# Antibody edits against a Francisella helix-turn-helix protein

The target is a helix-turn-helix domain-containing protein from Francisella.

Target sequence: MKSKTQMILEHLQRGDTLSTWEAIQLYKSTRLPAVVKVLSNRGYQIENISPSKNRFGVYRLIKSKNNQTQH

Starting antibody Fv, numbered sequentially along each chain: VH: QVQLQQSGPGLVKPSQTLSLTCAISGDSISSVGTDSNWIRQSPSRGLEWLGRIRLFFFWTNDYALSVKSRITINPDTSKNQFSLQLNSVTPEDTAVYYCARHHRSLPGYYYIWGQGTLVTVSS VL: DIQMTQSPSSLSASVGDRVTITCRASQTVSFFLAWYQQKPGKAPKLLIYASDKLQSGVPSRFSGSGSGTDFTLTISSLQPEDFATYYCQQDYTGYTFGQGTKVEIK

Predicted structure:
Amino acid sequence: MKSKTQMILEHLQRGDTLSTWEAIQLYKSTRLPAVVKVLSNRGYQIENISPSKNRFGVYRLIKSKNNQTQH
Amino acid sequence: QVQLQQSGPGLVKPSQTLSLTCAISGDSISSVGTDSNWIRQSPSRGLEWLGRIRLFFFWTNDYALSVKSRITINPDTSKNQFSLQLNSVTPEDTAVYYCARHHRSLPGYYYIWGQGTLVTVSS
Amino acid sequence: DIQMTQSPSSLSASVGDRVTITCRASQTVSFFLAWYQQKPGKAPKLLIYASDKLQSGVPSRFSGSGSGTDFTLTISSLQPEDFATYYCQQDYTGYTFGQGTKVEIK
């Protein structure tokens, strides 16, 4: 069973944007900014491209792979 | 199975408004995580994205800078359609116009195009 | 506005050839690059999205690579049905297409 974080990561890895409202509707995730923080701590580069950041977030992954640390 | 069916006139006089409609079957215009786009193609400019609408709680429009002053894209939720209006057309707006939809989430991911509509702008 | 420049504008090739088409962006588009195939009288068909991901139903002889400004579409062994025009498209900033590359029978 995939976690909400994993489903959101897979969404972003397709090169698609994800809004805060869409994350609630599609993935039942009310805490998209927190998920983004978790993914960023794992090395994923995610930016908020919302035209109105005080109303909602719109996120996308800047790099499709391998921002995670390798030995 | 999602399909797009375009309709609208194929001949428009200069300075008038080009109007096209894209009807959706097998999915809803309001489905979460979808983009509804208009693209055109001409021999002189190739493929050119014109704009899209998306539902981010409220309807949000993105328009190409080249047409931003002349374009409107609207949803019609009762008819499950979306439309293109392009004002003040010139012969340089002659093109095949396509609608396209992109469903960005799984399950149910798709990216499909309508059949295309040749619109000629001529007196 | 990001300009997408394809090379070559056209090429002639034989069935079985390896074909490589490039696309260069005027500024970075990260991995937000797609490739389309178009045959006369038909809408474009998506082949590759996110630079290197193969769309469902597209033959594995098609592949994509690259990131940033330089991208490549490769057809490993050209088939008769692959004679078409190919377009790259970015949606990192705005949404723009390359001018196309026509692949013709030699």

All structures and binding effects here are a model's predictions, and none has been measured.

## The heavy loops and light CDR-L1

We begin with heavy V32R/R104S. V32, in CDR-H1, rests against the target's helical W21, E22, Q25 and L26. R104, in CDR-H3, hydrogen-bonds with target R14 and T17, lies against D16 and forms a salt bridge with E22. This variant is predicted to bind far more weakly. The model finds no reliable placement for it, and we cannot separate the two edits.

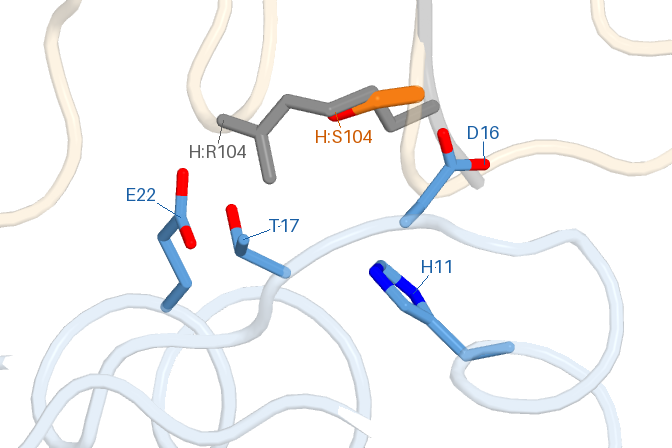
Heavy R104S overlaid on the baseline pose, with the old side chain gray, the new one orange, and target H11, D16, T17 and E22 blue. The close-ups each come from a single predicted structure, whose polar contacts are dashed; the text follows the consensus of the predictions, so the two can differ.

Now take light S30D, in CDR-L1, where the serine hydrogen-bonds to the backbone of target I62. Predicted binding is improved, and this becomes the baseline. The aspartate lies along target I62 to S64 and hydrogen-bonds to the backbone of K63 and S64, while light F31 lets go of S64. A carboxylate probably suits this loop because it accepts bonds from backbone amides.

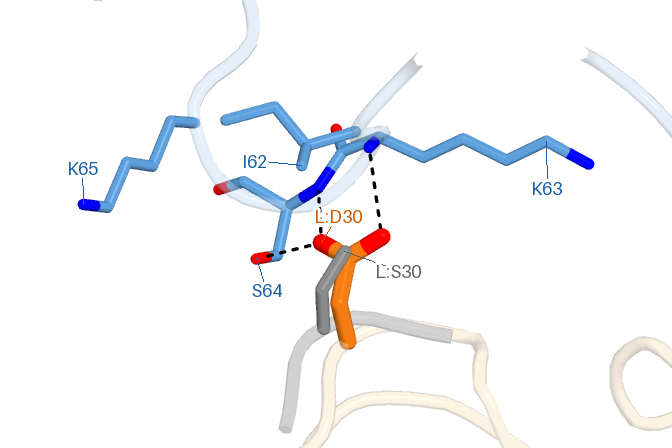
Light S30D beside target I62, K63, S64 and K65.

Heavy L106P comes paired with light F32Y. L106, in CDR-H3, only grazes target R14, while F32 sits against target G15, R60 and I62. Together they are expected to hurt badly. No dependable pose emerges. Proline might distort the heavy loop, but either edit could be responsible.

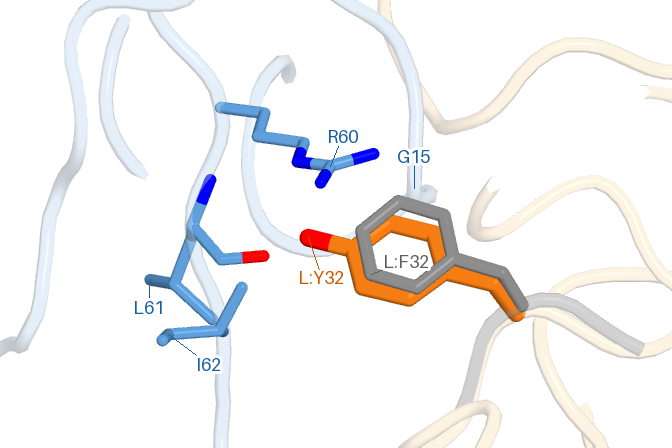
Light F32Y overlaid on the baseline pose near target G15, R60, L61 and I62.

What about heavy V32M alone, replacing the valine nestled among target W21, E22, Q25 and L26? It is predicted to weaken binding sharply, and the complex becomes uncertain. Methionine is hydrophobic too, so its extra length is the likelier problem.

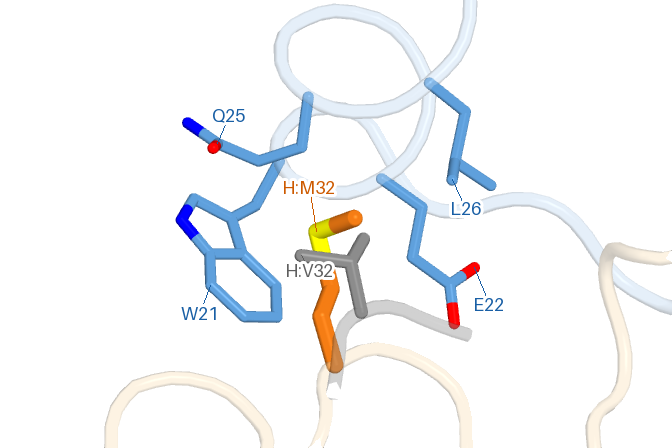
Heavy V32M with target W21, E22, Q25 and L26.

Heavy V32R/R104S returns on the baseline carrying light D30. V32 still meets the target helix, and R104 engages target D16, T17 and E22. Once more, predicted binding is greatly reduced, with no trustworthy pose. The light-chain gain evidently cannot offset this pair.

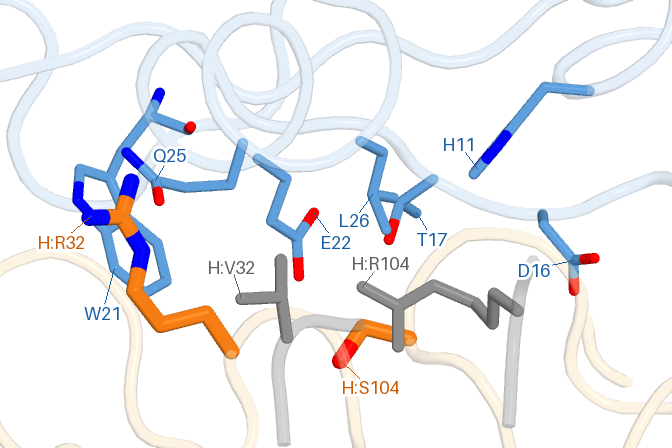
Heavy V32R/R104S overlaid on the baseline pose near target D16, T17, W21, E22, Q25 and L26.

Light F31N replaces a CDR-L1 ring that spans target G15, L61, I62 and K63. The variant is predicted to bind much more weakly. Asparagine keeps only the contact with K63, which suggests that a small polar group cannot cover this broad patch.

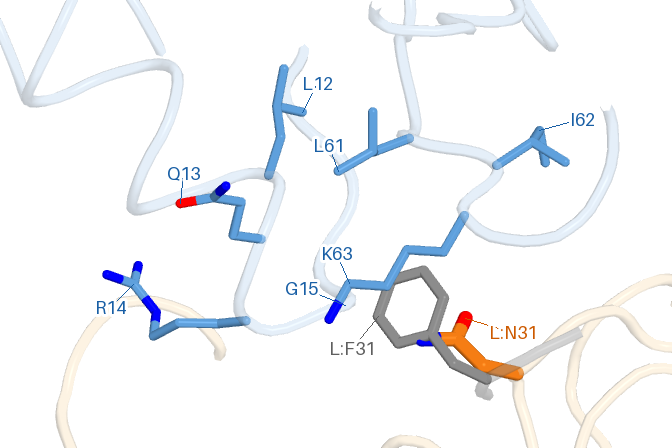
Light F31N with target G15, L61, I62 and K63.

Next we combine heavy S30D with light F32Y. Heavy S30, in CDR-H1, has no lasting contact with the target, and light F32 touches target G15, R60 and I62. The pair is predicted to strengthen binding, so both join the baseline. Heavy D30 stays clear of the target. Light Y32 keeps G15 and R60 and hydrogen-bonds to the backbone of target L61, while light Y92 picks up target I62. The added hydroxyl is a plausible cause, though neither edit is tested alone. The earlier failure involving this tyrosine now points more toward heavy L106P.

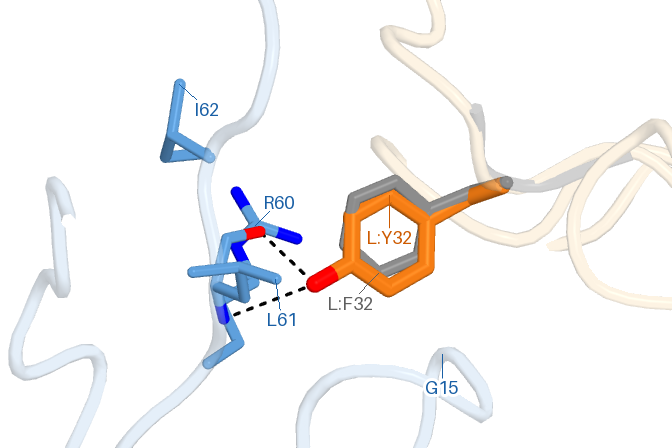
Light F32Y beside target G15, R60, L61 and I62.

Heavy R104S/L106P changes CDR-H3 twice. R104 engages target R14, D16, T17 and E22, and L106 just brushes R14. These edits are predicted to impair binding severely, and the model cannot settle on a pose. Losing the arginine's bonds while constraining the loop may be too much at once.

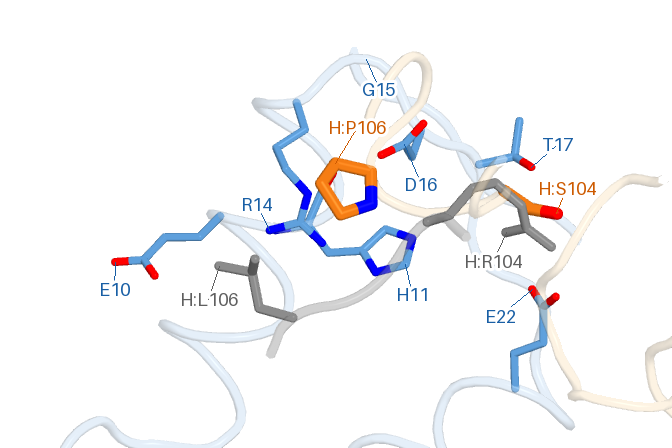
Heavy R104S/L106P overlaid on the baseline pose near target R14, D16, T17 and E22.

Light D30T swaps out the aspartate that touches target I62 and K63 and bonds to the K63 and S64 backbone. Predicted binding is reduced. Threonine bonds to the I62 backbone instead, as serine did. Light F31 gains target I62 and light Y32 leans on L61, but light Y92 loses I62. Both hydroxyl residues thus fall short of aspartate, supporting the case for a carboxylate.

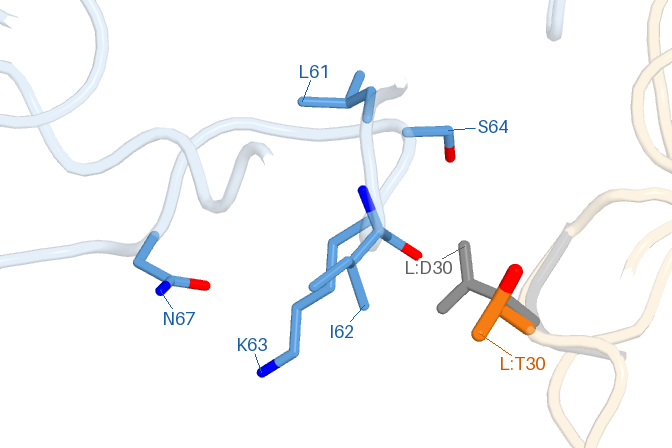
Light D30T beside target I62, K63 and S64.

## The target helix and R60

Consider heavy V32P/S105T. V32 touches target W21, E22, Q25 and L26, and S105, in CDR-H3, also meets L26. Predicted binding is essentially unchanged, and we keep the baseline. Proline retains the helix contacts apart from E22, and threonine still reaches L26. Compact replacements seem tolerable here, although opposing effects could cancel.

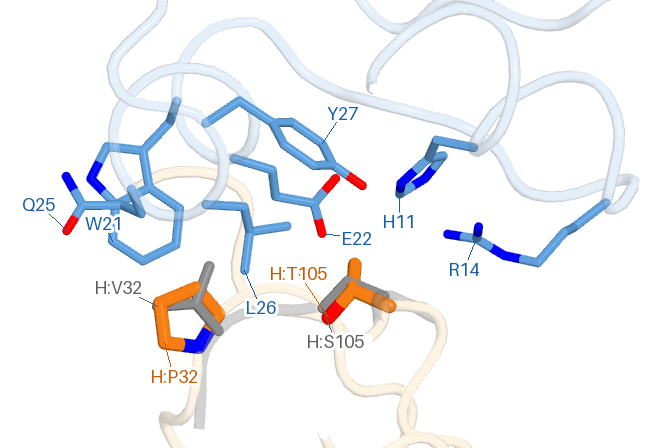
Heavy V32P/S105T with target W21, E22, Q25 and L26.

In heavy L106D with light F31L, we replace the leucine skimming target R14 and the ring covering target G15, L61 and K63. The combination is expected to hurt considerably, and it yields no convincing complex. Losing the ring would fit the asparagine result, but the new charge in CDR-H3 could also matter.

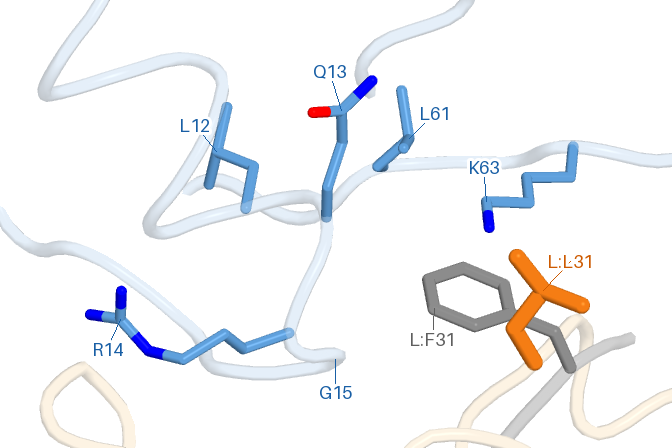
Light F31L overlaid on the baseline pose near target G15, L61 and K63.

Then comes heavy L106Y with light Y92E. L106 has only its faint contact with target R14. Y92, in CDR-L3, lies against target R60 and I62 and makes a backbone hydrogen bond with R60. This variant is predicted to bind far more weakly. Heavy Y106 finds no stable partner. Light E92 keeps the backbone bond and forms a salt bridge with R60, but loses the ring's packing. An exposed charge pair may be a poor trade for that surface, though the heavy edit may share the blame.

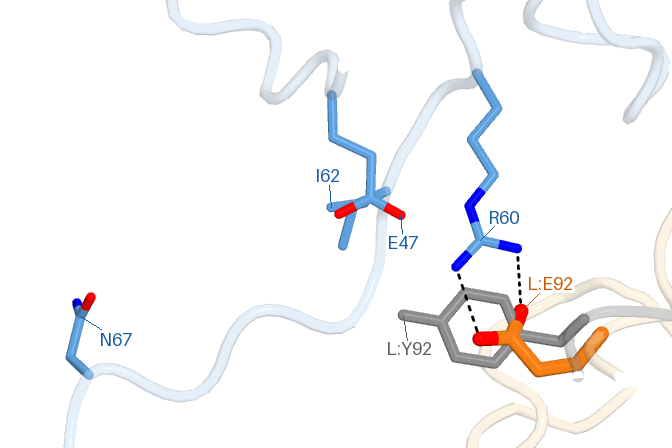
Light Y92E with target E47, R60, I62 and N67.

## Around target D16 and E22

Now heavy R104S is paired with light D91R. R104 contacts target R14, D16, T17 and E22, whereas D91, in CDR-L3, scarcely reaches target R60. The pair is predicted to improve binding and becomes the baseline. Heavy S104 keeps the backbone bond with R14 and the contact with D16, giving up T17 and the E22 salt bridge. Light R91 has no persistent target contact. These contacts do not explain the gain, and neither edit can claim it alone. Still, the earlier failures do not make heavy R104 indispensable.

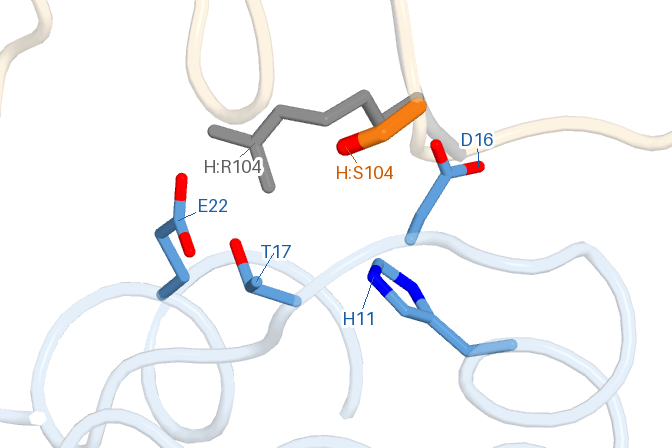
Heavy R104S with target H11, D16, T17 and E22.

Here is heavy V32R by itself, again replacing the valine against target W21, E22, Q25 and L26. It is predicted to weaken binding. Arginine touches only Q25, and heavy L55 loses W21. Heavy R54 gains a salt bridge with target E22, heavy F57 reaches target F56, and light D30 touches target S64, apparently without compensating. As with methionine, a long side chain seems to fit poorly.

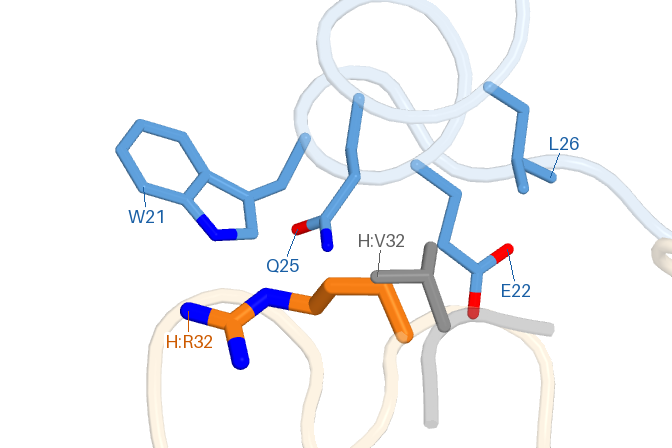
Heavy V32R with target W21, E22, Q25 and L26.

Heavy V32R/L106P replaces that same helix-facing valine along with the leucine at the edge of target R14. Predicted binding is reduced relative to the baseline. R32 again holds only Q25, and P106 just grazes target R14 and Y27. Heavy L55 loses target W21, heavy R54 pairs with E22, and heavy F57 meets target R55 and F56. The resemblance to V32R alone suggests that the arginine accounts for much of the loss, and in this setting proline does not abolish the pose.

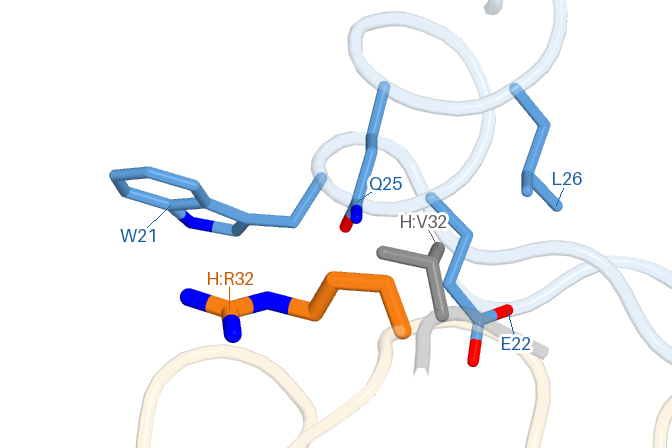
Heavy V32R with target W21, E22, Q25 and L26, in the variant that also carries L106P.

## What this target wants

The best design carries heavy S30D/R104S and light S30D/F32Y/D91R. It has a confidently modelled interface and is predicted to bind far more tightly than the start.

Final design: VH: QVQLQQSGPGLVKPSQTLSLTCAISGDSIDSVGTDSNWIRQSPSRGLEWLGRIRLFFFWTNDYALSVKSRITINPDTSKNQFSLQLNSVTPEDTAVYYCARHHSSLPGYYYIWGQGTLVTVSS VL: DIQMTQSPSSLSASVGDRVTITCRASQTVDFYLAWYQQKPGKAPKLLIYASDKLQSGVPSRFSGSGSGTDFTLTISSLQPEDFATYYCQQRYTGYTFGQGTKVEIK

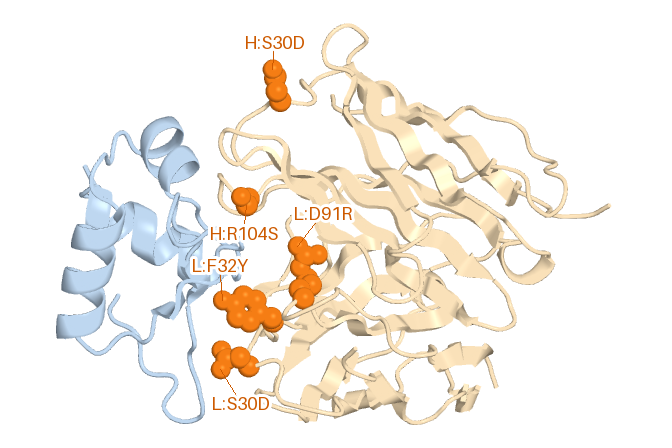
The final complex, with the target pale blue, the binder pale orange and side chains that differ from the start as orange spheres.

Along the target's R60 to S64 stretch, the predictions favor aspartate at light 30 to bond with the backbone, and phenylalanine at light 31 to cover G15, L61 and K63. They also support tyrosines at light 32 and 92, against target R60, though that evidence comes from paired edits.

At the target helix, they favor a compact, nonpolar residue at heavy 32, with small residues tolerated at heavy 105. The unedited hydrophobic residues heavy L55, F56 and F57 cover target W21 and its surroundings. Heavy 104 can be serine alongside light R91, keeping its contacts with target R14 and D16.

The predictions argue against long side chains at heavy 32, threonine at light 30 and giving up the ring at light 31. Trading the ring at light 92 for a salt bridge also looks risky. Heavy 106 is best left as leucine: every variant changing it is predicted to bind more weakly, although each carries another edit.